Designing a minibinder against the ATPase XpsE

A tyrosine on a target helix, flanked by aspartates and followed by a stretch of alanines and a leucine, was the most distinctive residue of this site. The target was XpsE, the type II secretion ATPase of Xanthomonas campestris, possibly represented here by just one domain. Nothing was tested at the bench, so all structures and effects on binding are model predictions.

Target sequence: MEQRSAETRIVEALLERRRLKDTDLVRARQLQAESGMGLLALLGRLGLVSERDHAETCAEVLGLPLVDARQLGDTPPEMLPEVQGLSLRFLKQFHLCPVGERDGRLDLWIADPYDDYAIDAVRLATGLPLLLHVGLRSEIDDLIERWYG

Starting binder, 93 residues: MDKAFELIEEYLKEEVKDKVEDDDDKEEIYKKIKPYVKEQKERLKKKIKDGKKVTKEDILKFLYAGEALFGEGDDNEESKEELAKKVIKELEE

Computed backbone of the complex, before any changes:
Amino acid sequence: MEQRSAETRIVEALLERRRLKDTDLVRARQLQAESGMGLLALLGRLGLVSERDHAETCAEVLGLPLVDARQLGDTPPEMLPEVQGLSLRFLKQFHLCPVGERDGRLDLWIADPYDDYAIDAVRLATGLPLLLHVGLRSEIDDLIERWYG
Amino acid sequence: MDKAFELIEEYLKEEVKDKVEDDDDKEEIYKKIKPYVKEQKERLKKKIKDGKKVTKEDILKFLYAGEALFGEGDDNEESKEELAKKVIKELEE
Repeated sequence: MEQRSAETRIVEALLERRRLKDTDLVRARQLQAESGMGLLALLGRLGLVSERDHAETCAEVLGLPLVDARQLGDTPPEMLPEVQGLSLRFLKQFHLCPVGERDGRLDLWIADPYDDYAIDAVRLATGLPLLLHVGLRSEIDDLIERWYG
Repeated sequence: MDKAFELIEEYLKEEVKDKVEDDDDKEEIYKKIKPYVKEQKERLKKKIKDGKKVTKEDILKFLYAGEALFGEGDDNEESKEELAKKVIKELEE
């Protein structure tokens, strides 16, 4: 049995939890067909799914912890040179932030944990296995600005 | 298909050539480009084999993520858009 994509499962969970209306999904799919944009990104852009519902549902569907980036301090921890090689533009573009290293794994806080391209790029660039934690996009973006802005 | 990915590989090499001054740093980065392109090529080939369409967003994510591997550049968003259109055209042939 072929598994549905993570994005598909998240959209279905949003519908089941009544955090996304069927009529809004139909409209979003029509706009997606015209633009080629990812469906979850479009749903958020249109305000049809709240930032919190997005993060909570991603975390639940993917079995990842949900974290609060506001709890982190004003300065980044010291990180390996390979981690420092990730550009600020990349972090902002993909709404993800390295927050530390633990037991040889990179703690990566991310708003869109289904984004395989960005996750693969971080893994290849750092040479580290990743620990993914889901956070709210605005809070991760604020963390990036607080640490590197 | 291979032609499309050659376009991407050459783009990434050109970014390193233009943006990185130290020859030893260039060489270290060049070692990473080919495995990265190979891995993403296999991902996109699987998507096509499964009957799914490769989108402009797929190629743009590929290019932006590749930039992270190779350090900072002054992003030329227009050139990435133009390359993504070329790559999509090559894949649809």

That tyrosine, target Y117, lay against binder Q40, R43, L44, D58 and K61, from helices 2 and 3. Binder R43 also formed salt bridges with target D116 and D120. Further along, binder Y36 met target L124, and binder L69 met target A121 and A125. Replacements were always made in the binder, on the best design so far, called the current lead.

Trial 1 made K32Q, which ranked worse. Binder K32, on helix 2, had only grazed target A125. Glutamine shortened the side chain and removed its charge, and the variant could not be placed reliably on the target. So faint a contact did little to explain the result.

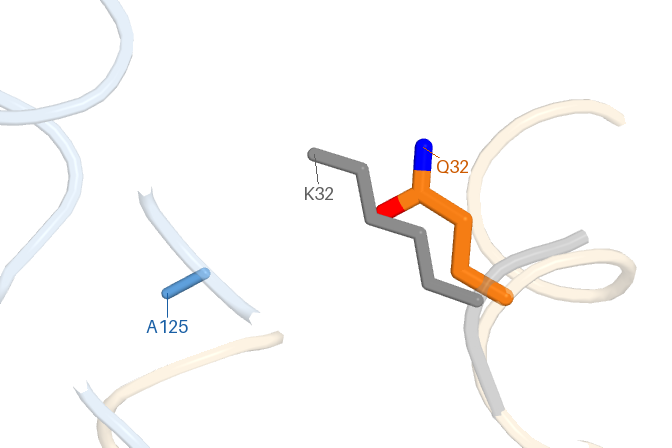
K32Q near target A125, with the variant laid onto the earlier pose, the old side chain gray, the new one orange and the target blue. Throughout, dashed lines are the polar contacts of just the one model drawn; the description keeps to bonds found in a majority of the models.

Trial 2 combined Y36R, D50E and Y64L and was disfavored by the calculation. Binder Y36 had rested on target L124, Y64 had brushed target F94, and D50 had no stable partner. The variant's binding mode was uncertain. Losing aromatic rings beside nonpolar residues was a plausible cause, though no replacement could be singled out.

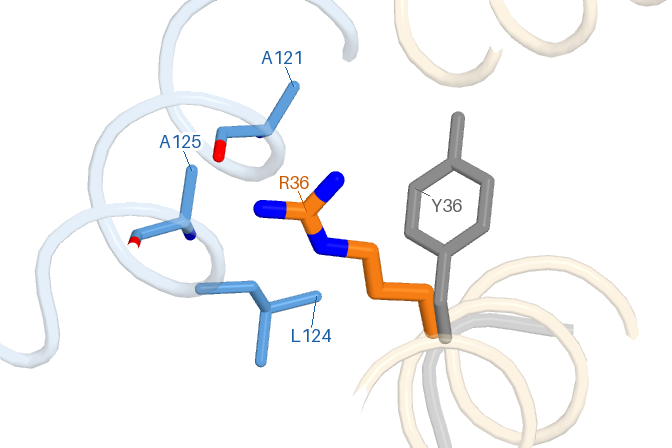
Y36R, overlaid on the earlier pose, with target A121, L124 and A125.

In trial 3, Q40M, E57D and A68I together were predicted to impair binding. Binder Q40 had touched target Y117, while E57 had met M37 and hydrogen bonded to the backbone of G38. Binder A68 had faced target F90. No dependable complex emerged. Aspartate may have been too short to reach the backbone, or branched isoleucine too bulky beside F90.

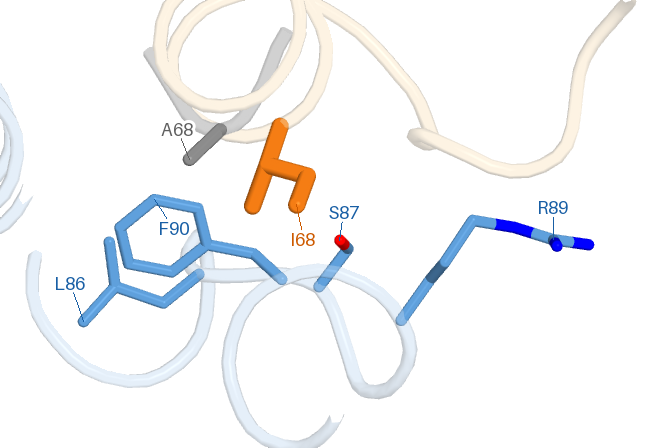
A68I, overlaid on the earlier pose, with target L86, S87, R89 and F90.

Trial 4 introduced E57W, F62L and L69F, all on helix 3, and ranked far better. W57 gave up the glutamate's hydrogen bond but lay against target G36 and M37. L62 reached target Y117, which F62 had not steadily done, and F69 added target L124 to the leucine's contacts with A121 and A125. Elsewhere, binder A65 gained contact with Y117, and K32 settled against A125 and hydrogen bonded to its backbone. Glycine and alanine leave room for broad rings, so better nonpolar coverage probably helped, although the credit could not be divided. This design became the current lead.

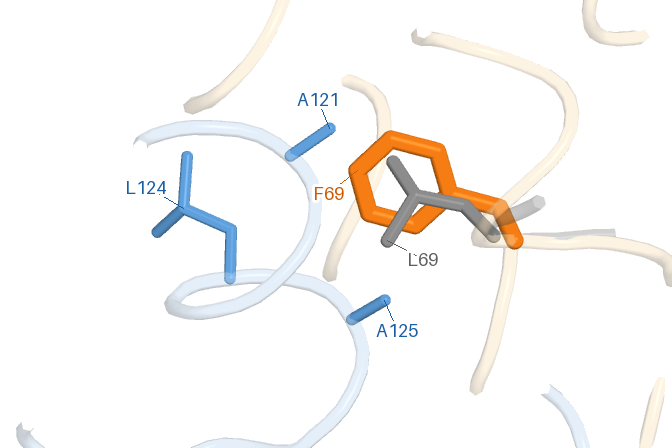
L69F with target A121, L124 and A125.

With Y36E, D50Q and E72S in trial 5, predicted binding was greatly reduced. Binder Y36 had been covering target A121 and L124, whereas D50 only skimmed target E2 and loop residue E72 skimmed S87 and R89. The variant had no trustworthy placement. Glutamate at 36 was the likeliest culprit, since it would bring charge to a nonpolar patch close to acidic target D120.

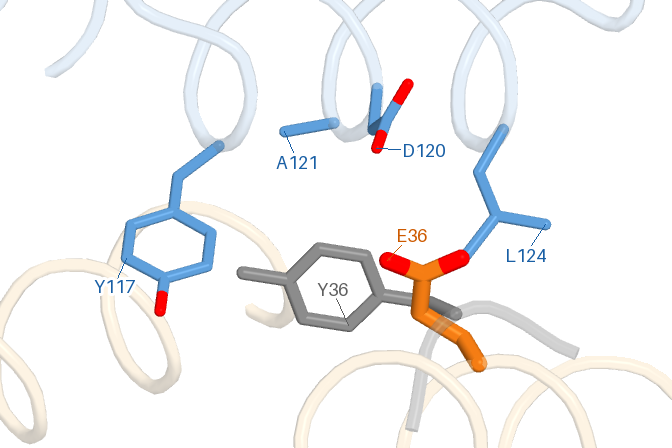
Y36E with target Y117, D120, A121 and L124.

Trial 6 tried A65M, E67D and F69N, a set expected to hurt badly. In the current lead, binder A65 sat against target F94 and Y117, E67 formed a salt bridge with target R89, and F69 covered A121, L124 and A125. The new arrangement could not be determined. Methionine might have crowded the aromatic rings, aspartate shortened the acid's reach, and polar asparagine was a poor substitute for a phenyl ring.

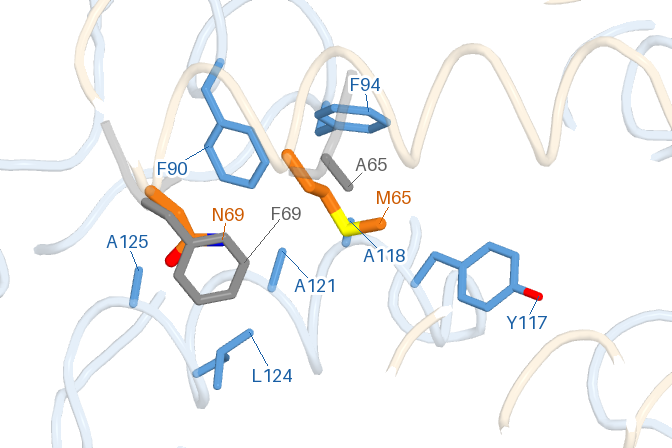
A65M and F69N with target F90, F94, Y117, A121, L124 and A125.

Trial 7, with R43L, D50Q and K80G, ranked far worse. L43 still touched target D116 and Y117 but could not make the arginine's salt bridges to D116 and D120. Q50 gained a hydrogen bond to the backbone of target Q3, and G80 removed a positive charge from near target R89. Binder E39 picked up target L124, but the Q40 hydrogen bond to D120 was lost, as were the K32 contact with A125 and the A68 contact with A121. Leaving the aspartates without their partner probably mattered, though glycine could also have weakened helix 4.

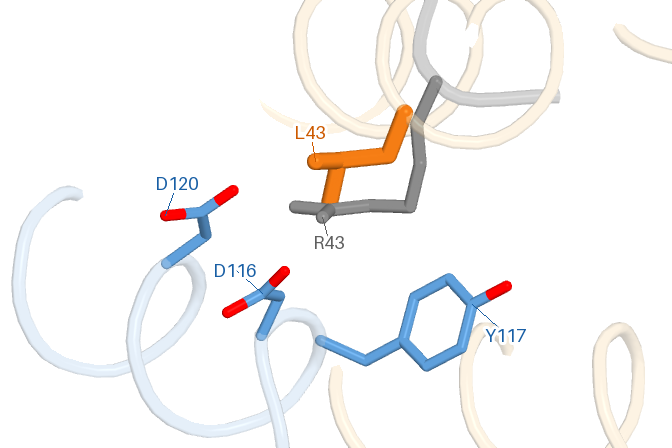
R43L with target D116, Y117 and D120.

Trial 8 made L63M, and predicted binding was essentially unchanged. Neither side chain at this helix 3 position made lasting contact with the target, consistent with a neutral exchange of similar nonpolar residues. The current lead kept its leucine.

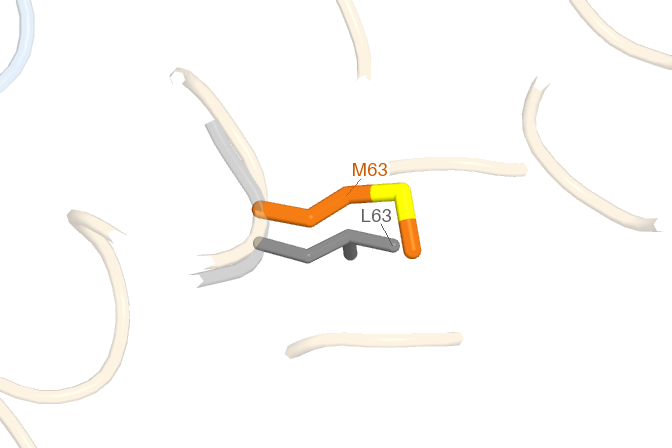
L63M, with no target residue close enough to be drawn.

Trial 9 brought together D23E, K26I and Y36F and was favored by the calculation. Positions 23 and 26, on helix 2, stayed clear of the target before and after. F36 kept the tyrosine's contacts with target A121 and L124 and added D120. Dropping the hydroxyl may have let the ring sit more snugly, which would fit the poorer showing of charged residues here, but the distant replacements could have contributed. All three were carried forward into the new current lead.

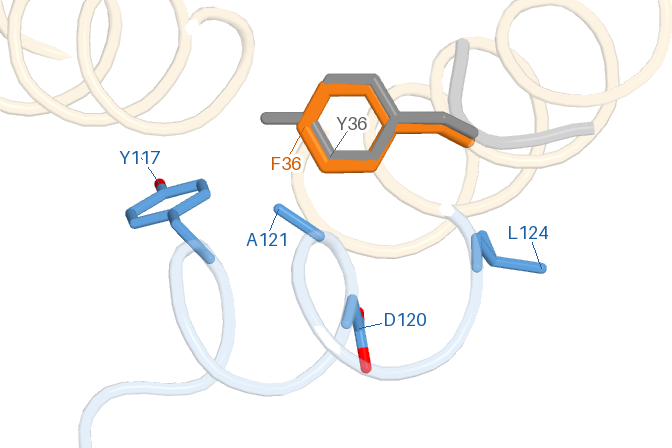
Y36F with target Y117, D120, A121 and L124.

In trial 10, K32V, L62W and A65D were predicted to impair binding severely. Binder K32 had hydrogen bonded to the backbone of target A125, L62 had leaned on Y117, and A65 had fitted against F94 and Y117. The model found no convincing complex. Valine could not supply a side-chain hydrogen bond, tryptophan needed much more room, and aspartate put charge beside aromatic rings. Along with trial 6, this hinted that position 65 needed to stay small.

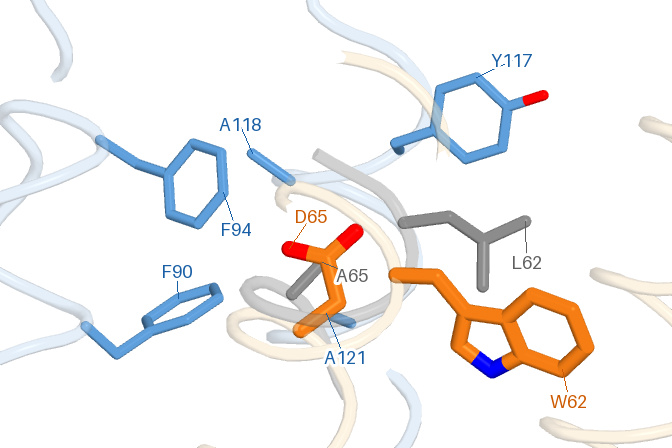
A65D and L62W with target F90, F94, Y117, A118 and A121.

Trial 11 made K80E, which ranked worse. Binder K80, on helix 4, had been close to the like charge of target R89, so a reversal might have seemed attractive. E80, however, formed no salt bridge or other persistent contact with the target. The interface did not account for the decline.

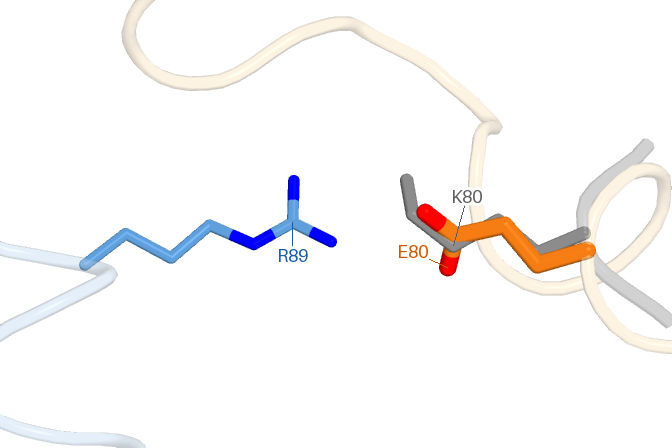
K80E with target R89.

Trial 12 combined L44I, F69I and E72W, and predicted binding fell sharply. Binder L44 had lightly touched target Y117, F69 had spanned A121, L124 and A125, and E72 had rested against R89. Where the variant would sit was unclear. Leucine, asparagine and isoleucine at 69 had now all appeared in poorer designs than phenylalanine, suggesting a preference for the ring, although none of those comparisons isolated it.

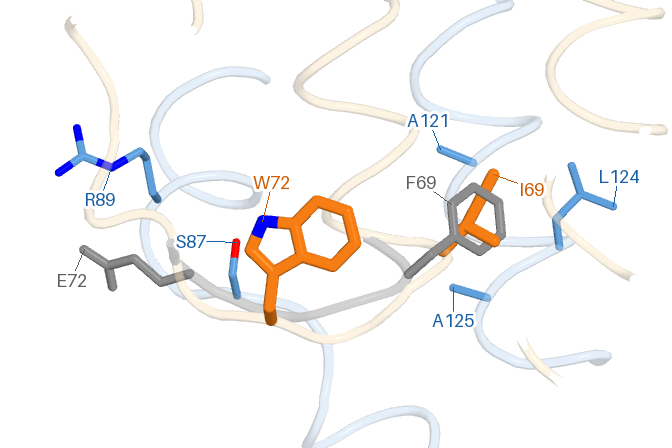
F69I and E72W with target S87, R89, A121, L124 and A125.

The replacements in trial 13 were W57K, K61R and L62F, and the calculation strongly disfavored them. K57 retained target G36 but lost M37. R61 kept the lysine's salt bridge to target D115 and its contact with Y117, and added F94, while F62 still touched Y117. Binder T55 lost its contact and backbone hydrogen bond with G36, and binder D58 lost its hydrogen bond to Y117. This end of helix 3 appeared to have loosened.

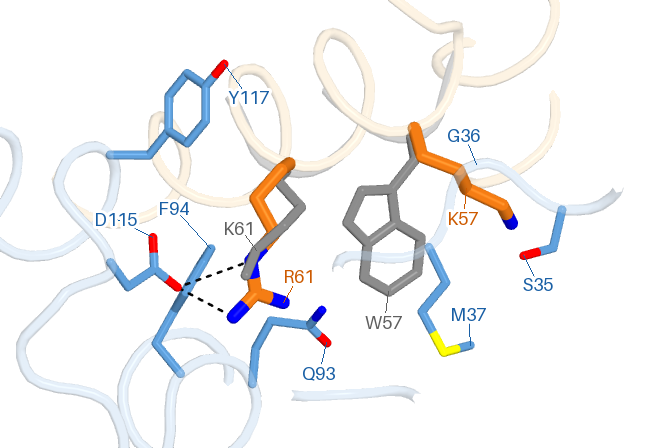
K61R and W57K with target G36, M37, F94, D115 and Y117.

Trial 14 paired K13L with W57K and L62F, and it ranked far worse. Position 13, on helix 1, was away from the target in both designs. K57 only brushed target Q32, G36 and G38, F62 stayed against Y117, and the same T55 and D58 interactions disappeared. Because this happened without K61R, the shared replacements were the likely cause. Flexible lysine may have covered the loop less well than tryptophan, or the larger F62 may have shifted the helix.

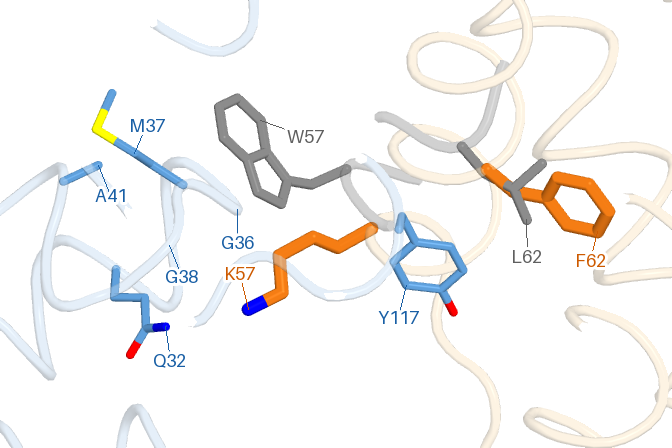
W57K and L62F with target Q32, G36, M37, G38 and Y117.

Trial 15 made D75E and ranked about the same. This binder loop residue had formed a salt bridge with target R89 in the starting design, but by now it made only glancing contact, as did the longer glutamate. The replacement was not kept.

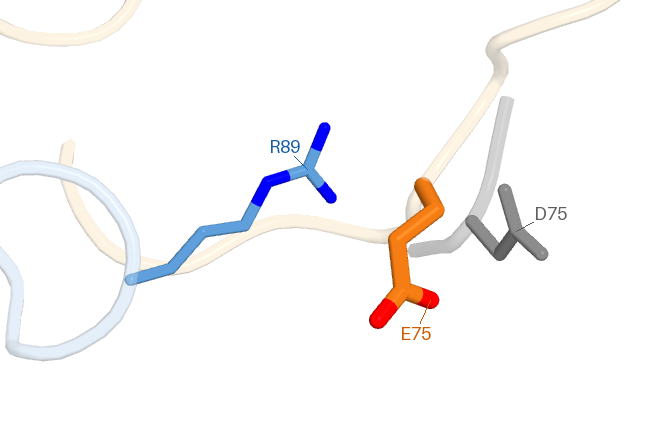
D75E with target R89.

Q40Y, in trial 16, was expected to hurt binding greatly. Binder Q40 had hydrogen bonded to target D120, whereas Y40 lay against Y117 instead. Binder R43 gained a hydrogen bond to the backbone of D116 but lost its salt bridge to that residue. Binder F36 also lost contact with D120, and F69 with A121. The bulky ring apparently disturbed its neighbors while giving up a useful polar interaction, which methionine in trial 3 would also have been poorly equipped to make.

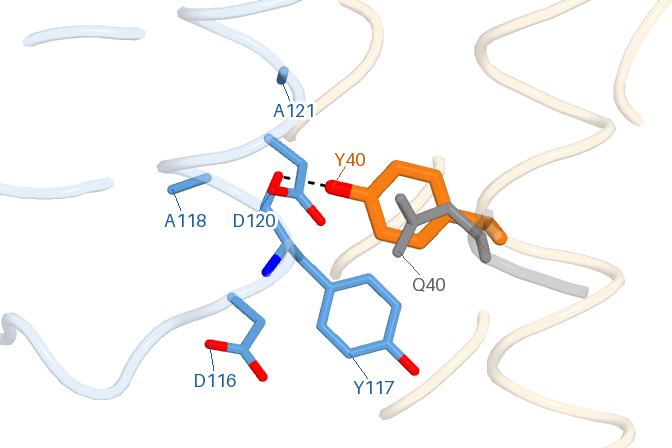
Q40Y with target D116, Y117, A118, D120 and A121.

Trial 17 made K61Q, which was predicted to improve binding. Q61 stayed against target Y117 but lost the lysine's salt bridge to D115. The contacts alone did not explain the gain, though a neutral side chain may have been easier to bury beside the ring, and exposed salt bridges often contribute little. The replacement was kept.

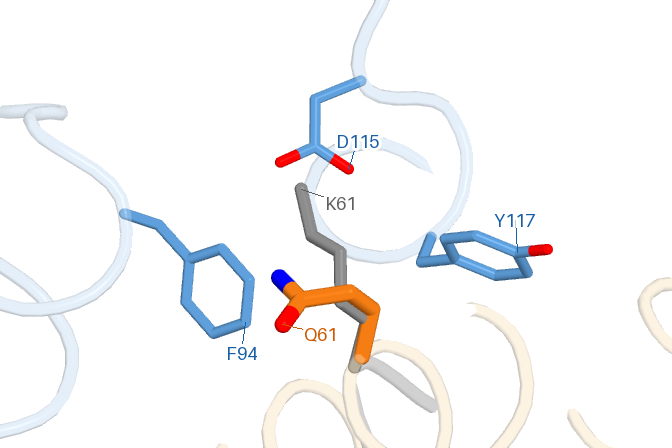
K61Q with target F94, D115 and Y117.

That design was the best overall, carrying D23E, K26I, Y36F, E57W, K61Q, F62L and L69F. It ranked far better than the start, and its interface was predicted with confidence.

Final binder: MDKAFELIEEYLKEEVKDKVEDEDDIEEIYKKIKPFVKEQKERLKKKIKDGKKVTKWDILQLLYAGEAFFGEGDDNEESKEELAKKVIKELEE

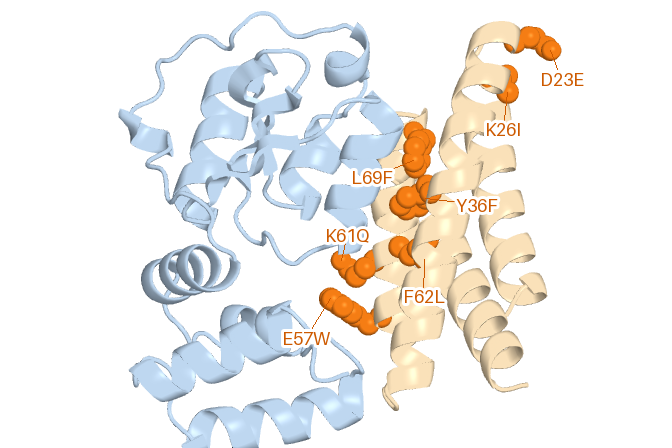
The whole final complex, with the target pale blue, the binder pale orange and the side chains that differ from the start as orange spheres.

Overall, the predictions favored a binder that surrounded target Y117 with modestly sized side chains: nonpolar L44, L62 and A65, neutral Q61, and D58 as a hydrogen-bond partner. They favored aromatic rings at binder 36 and 69 over target A121, L124 and A125, and tryptophan at 57 against the target's G36 to G38 loop. Alanines at binder 65 and 68 suited target F94 and F90. Around these, the preferred polar partners were binder R43 for target D116 and D120, Q40 for D120, and K32 and T55 for the backbones of A125 and G36.

The calculations argued against charge at binder 36 or 65, extra bulk at 40, 62, 65 or 68, and loss of R43 or the rings at 57 and 69. Acidic replacements near target R89 brought no predicted gain. Much of this rested on grouped replacements, so the firmest single-position preferences were lysine over glutamine at 32, glutamine over tyrosine at 40, glutamine over lysine at 61, and lysine over glutamate at 80.